Designing a nanobody against an EthD family reductase

The target is an EthD family reductase from the Rhizobium/Agrobacterium group, possibly a single domain of it: MRLAPGKYFLAAGAIWLAMTGAAFAEVTLNVSYSGNSSSHFDRDYYVRMHLPLVQKSWGSYGFEACSAFFPSDDKVGVVAVAVCKFKDKQSLDNAFNSSATAAVLDDVKNFTDLMPNRTISTPF

The starting binder is a nanobody of 113 residues: QVQLQESGGGLVQAGGSLRLSCAASGNTSSIKLMGWYRQAPGKEREFVAAINTDGETVYADSVKGRFTISRDNAKNTVYLQMNSLKPEDTAVYYCASLKYSYWGQGTQVTVSS

The site on the target comprises Lys89, Leu92, Asp93, Phe96, Asn97, Thr101, Ala102, Leu105, Asp106, Lys109 and Ser99 in helices, Leu29, Arg118 and Ile120 in strands, and Ser98 and Met115 in loops. Numbering is sequential along each chain and follows no antibody scheme.

Every structure and binding outcome here is computed, not measured. Each design makes one replacement in the parent, meaning the best binder so far. The first parent is the starting nanobody, which the modelling cannot place reliably on the target.

We begin with T53Y, in the binder's CDR2, which one would expect to bind more weakly than the parent. Tyrosine keeps a hydroxyl and adds a ring, but neither version docks convincingly, so contacts cannot explain the loss.

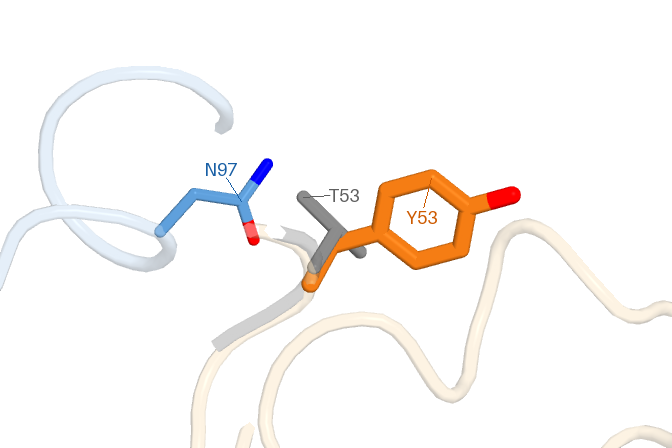
T53Y near target Asn97, with the old side chain gray, the new one orange and target residues blue. These views use one predicted model apiece and draw its polar contacts as dashes; some don't hold up in repeat predictions, and the text doesn't count them.

The complex bearing T53W is likely looser than the parent's. The still larger ring leaves the binder's position unresolved.

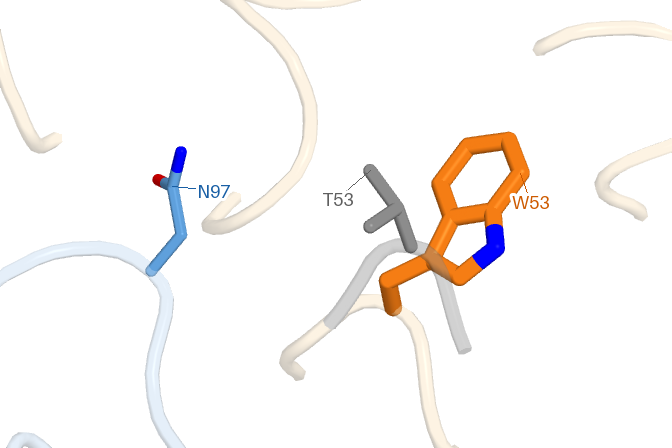
T53W near target Asn97.

For T53I, the short version is likely worse binding. Isoleucine keeps threonine's branched shape without its hydroxyl, and no dependable interface emerges.

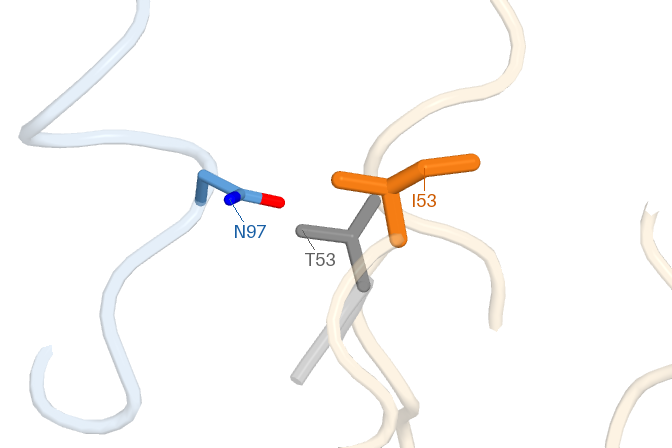
T53I near target Asn97.

The predicted verdict on T53A is an impaired binder, again with uncertain placement. Since large and small substitutes both lose, threonine itself may suit this loop.

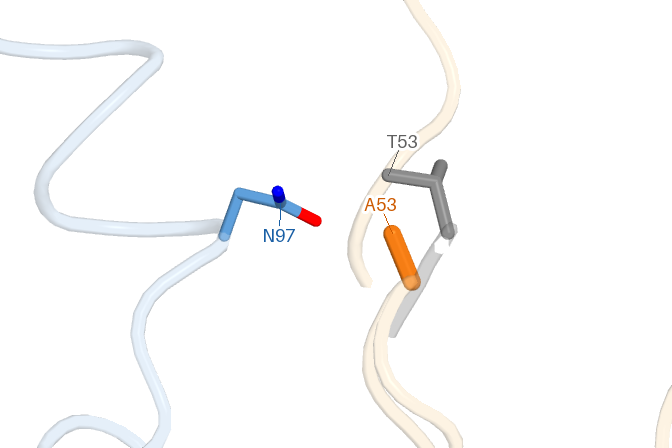
T53A near target Asn97.

When V58E is introduced into CDR2, predicted binding declines. A small nonpolar side chain becomes a charged one, with no trustworthy contacts to compare.

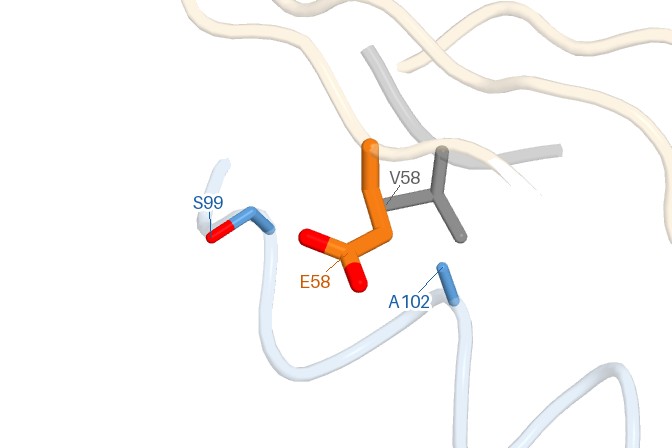
V58E near target Ser99 and Ala102.

One would expect L33G, in CDR1, to bind more weakly than the parent. Glycine removes the side chain and frees the backbone, but without a settled structure we cannot tell which matters.

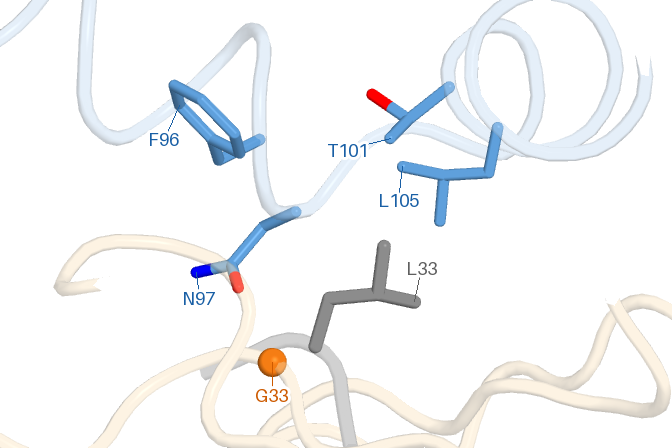
L33G near target Phe96, Asn97, Thr101 and Leu105.

With L98G, in CDR3, the complex is likely looser. Another leucine is stripped away, and the docking stays ambiguous.

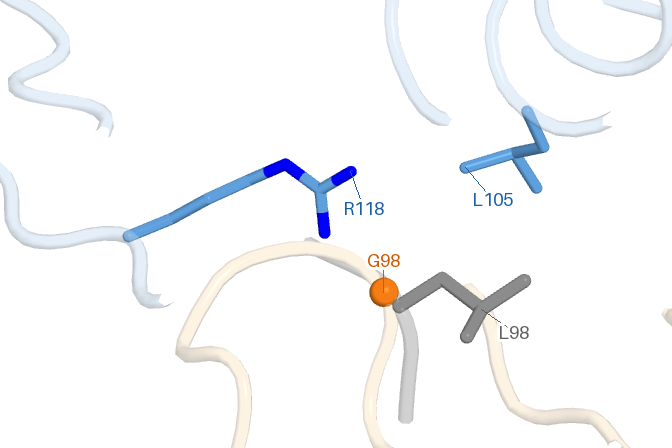
L98G near target Leu105 and Arg118.

In short, S101D likely means worse binding. It adds a negative charge to CDR3, though no reliable contacts show why that should hurt.

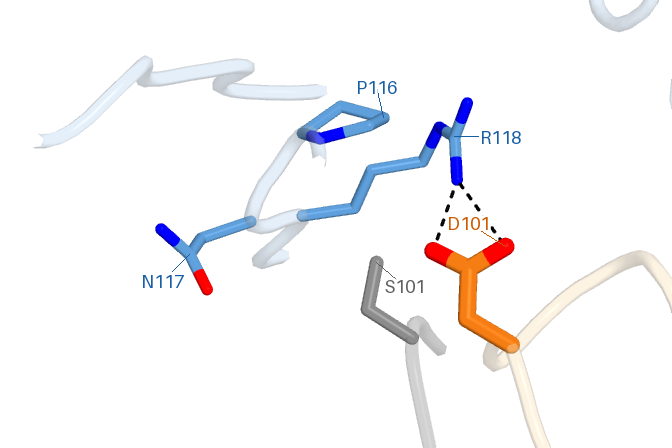
S101D near target Pro116, Asn117 and Arg118.

For D54L, in CDR2, the predicted verdict is an equivalent binder. Trading a charge for a hydrophobic group leaves the placement unsettled, and the starting nanobody remains the parent.

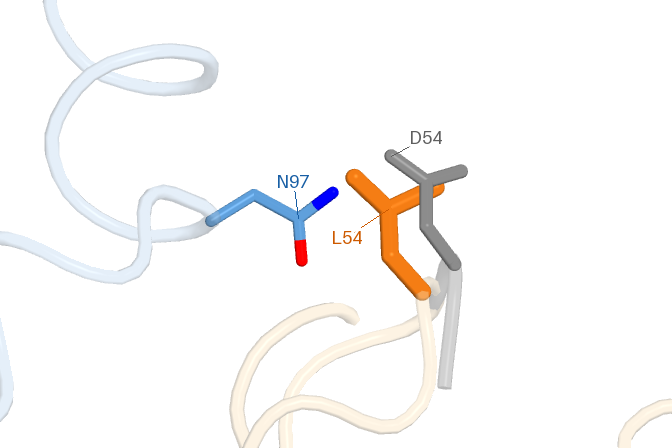
D54L near target Asn97.

When K99L is introduced into CDR3, predicted binding improves greatly. Where the lysine version has no reliable placement, Leu99 settles against the target's Leu92, Asp93, Phe96 and Ile120. This patch is mostly hydrophobic, so leucine can plausibly bury itself where a charged lysine would pay to shed its water. This design becomes the parent.

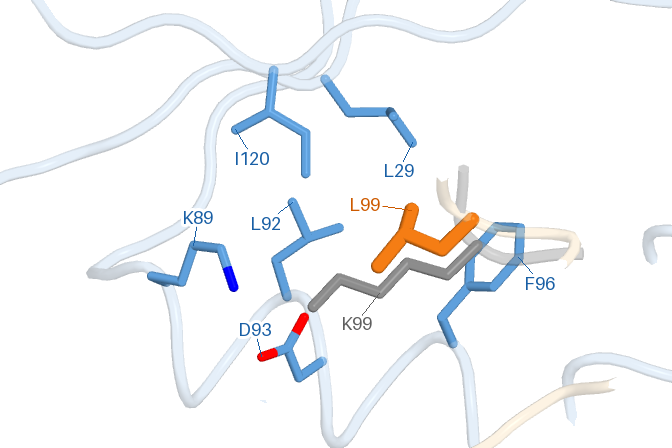
K99L with target Leu29, Lys89, Leu92, Asp93, Phe96 and Ile120.

One would expect V58F to bind far more weakly than this new parent. Val58 rests against the target's Ala102, Leu105 and Asp106, whereas with phenylalanine the binder no longer docks convincingly. The ring is probably too bulky for the space beside this helix.

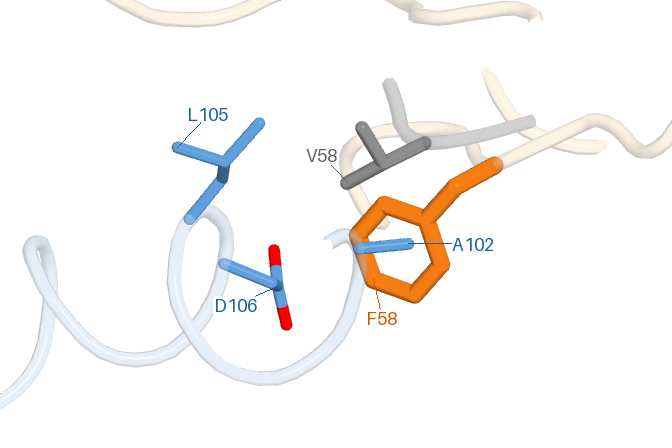
V58F with target Ala102, Leu105 and Asp106.

The complex bearing E56F, in CDR2, is likely no different from the parent's. Glu56 touches the target's Ser99 and hydrogen-bonds to its backbone. Phe56 gives up that bond but touches both Ser99 and Ala102. The changes may cancel, and glutamate stays.

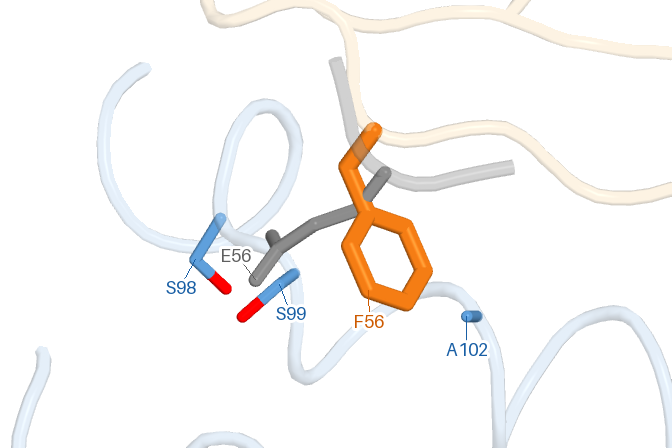
E56F with target Ser98, Ser99 and Ala102.

For V58N, the short version is likely much worse binding. Asparagine is close to valine in size, yet it keeps only the contact with the target's Ala102, losing Leu105 and Asp106. Together with the glutamate and phenylalanine results, this suggests that position 58 needs to be both compact and nonpolar.

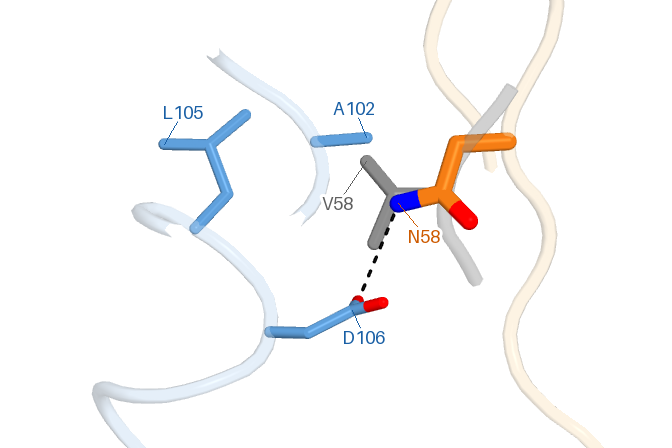
V58N with target Ala102, Leu105 and Asp106.

The predicted verdict on L33W is an improved binder. Leu33 touches only the target's Phe96. Trp33 spreads across Phe96, Asn97, Thr101, Ala102 and Leu105, and hydrogen-bonds to the backbone of Phe96 and Ser98. Nearby, the binder's Leu98 gains contact with Phe96, while its Asn52 and Thr53 lose their hydrogen bonds to Asn97, and Asn52 its packing there too. The broad ring, with its hydrogen-bonding NH, apparently outweighs those losses, and a need for bulk would also fit the glycine result. This design becomes the parent.

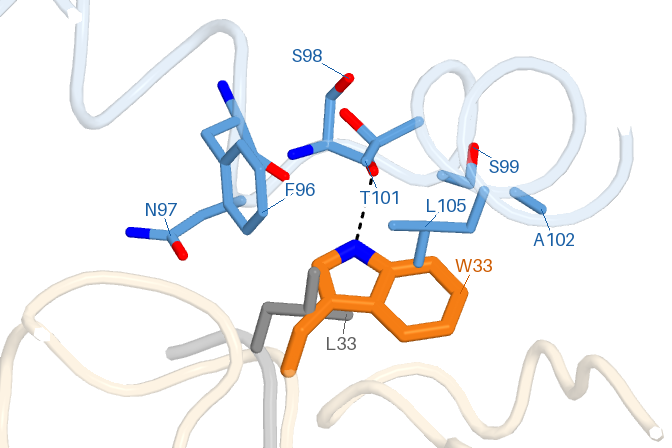
L33W with target Phe96, Asn97, Ser98, Thr101, Ala102 and Leu105.

When S30R is introduced into CDR1, predicted binding holds steady. Ser30 uses its backbone to hydrogen-bond to the target's Asn97. Arg30 instead forms a salt bridge with Asp93, but it also lies near the positive Lys89, which the binder's Tyr100 no longer rests against. These costs plausibly offset the salt bridge, and serine stays.

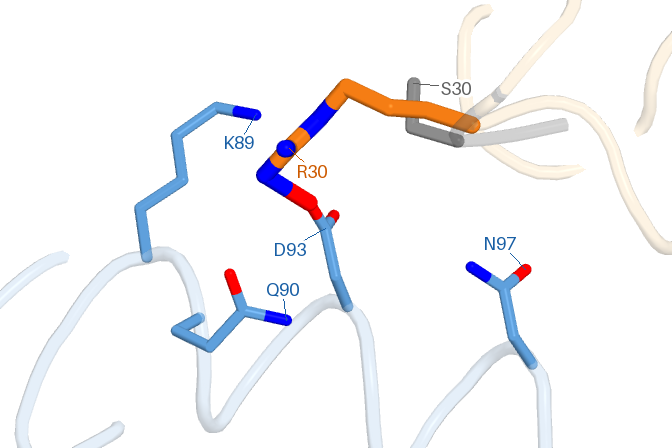
S30R with target Lys89, Gln90, Asp93 and Asn97.

One would expect N52R, in CDR2, to bind more tightly than the parent. Asn52 now only grazes the target's Asn97, Ser98 and Ser99. Arg52 lies against both serines and hydrogen-bonds to the backbone of Asn97, while the backbone of the binder's Lys32 gains a bond to Asn97. The longer side chain seems to regain a hold on this polar stretch that weakened when Trp33 arrived. The replacement is kept.

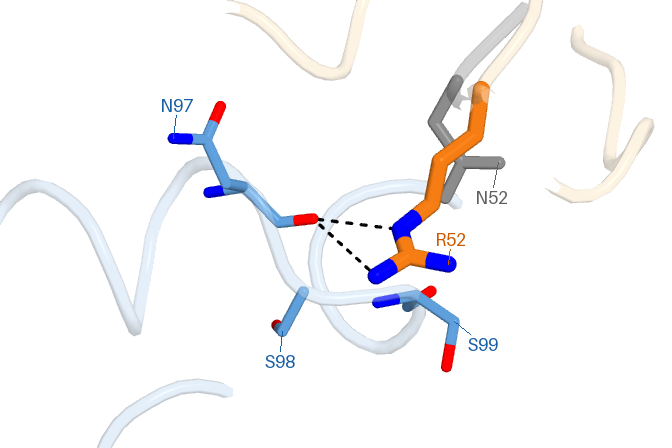
N52R with target Asn97, Ser98 and Ser99.

The best design overall thus carries K99L, L33W and N52R. It is predicted to bind far better than the starting nanobody, through a confidently modelled interface.

Its sequence is: QVQLQESGGGLVQAGGSLRLSCAASGNTSSIKWMGWYRQAPGKEREFVAAIRTDGETVYADSVKGRFTISRDNAKNTVYLQMNSLKPEDTAVYYCASLLYSYWGQGTQVTVSS

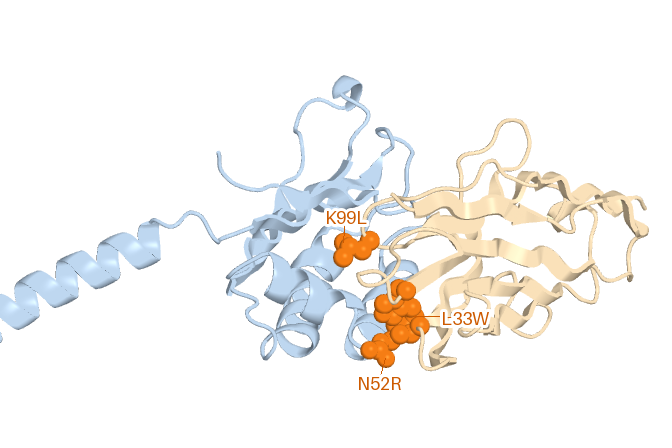
The whole final complex, with the target pale blue, the binder pale orange and the side chains that differ from the start as orange spheres.

What, then, does this target want? The predictions favor hydrophobic coverage around its Phe96. Binder position 99 does well with a leucine against Leu92, Phe96 and Ile120, and position 33 with a large aromatic that also hydrogen-bonds to the target's backbone. Leu98 adds contact with Phe96 and Leu105. Position 58 is best kept small and nonpolar, as valine, against Ala102, Leu105 and Asp106.

Around this core, the models favor hydrogen-bonding partners. A long polar side chain at binder position 52 reaches the backbone of the target's Asn97, a residue also held by the backbones of Ser30 and Lys32. The binder's Tyr100 bonds to Lys89 and Asp93, and its Leu98 backbone and Ser101 engage Arg118. In the framework, Tyr37, Arg45 and Trp103 meet the target's Met115, and Asp61 meets Lys109, although no design tests these framework residues or Tyr100.

The predictions argue against lysine at binder position 99 and against bulk or polarity at 58. They also disfavor glycine at 33 or 98, aspartate at 101 and the substitutes tried for Thr53, though those results come from binders with no settled placement. Hydrophobic replacements at 54 and 56 bring no predicted gain, and neither does a salt bridge from position 30 that puts a positive charge beside the target's Lys89.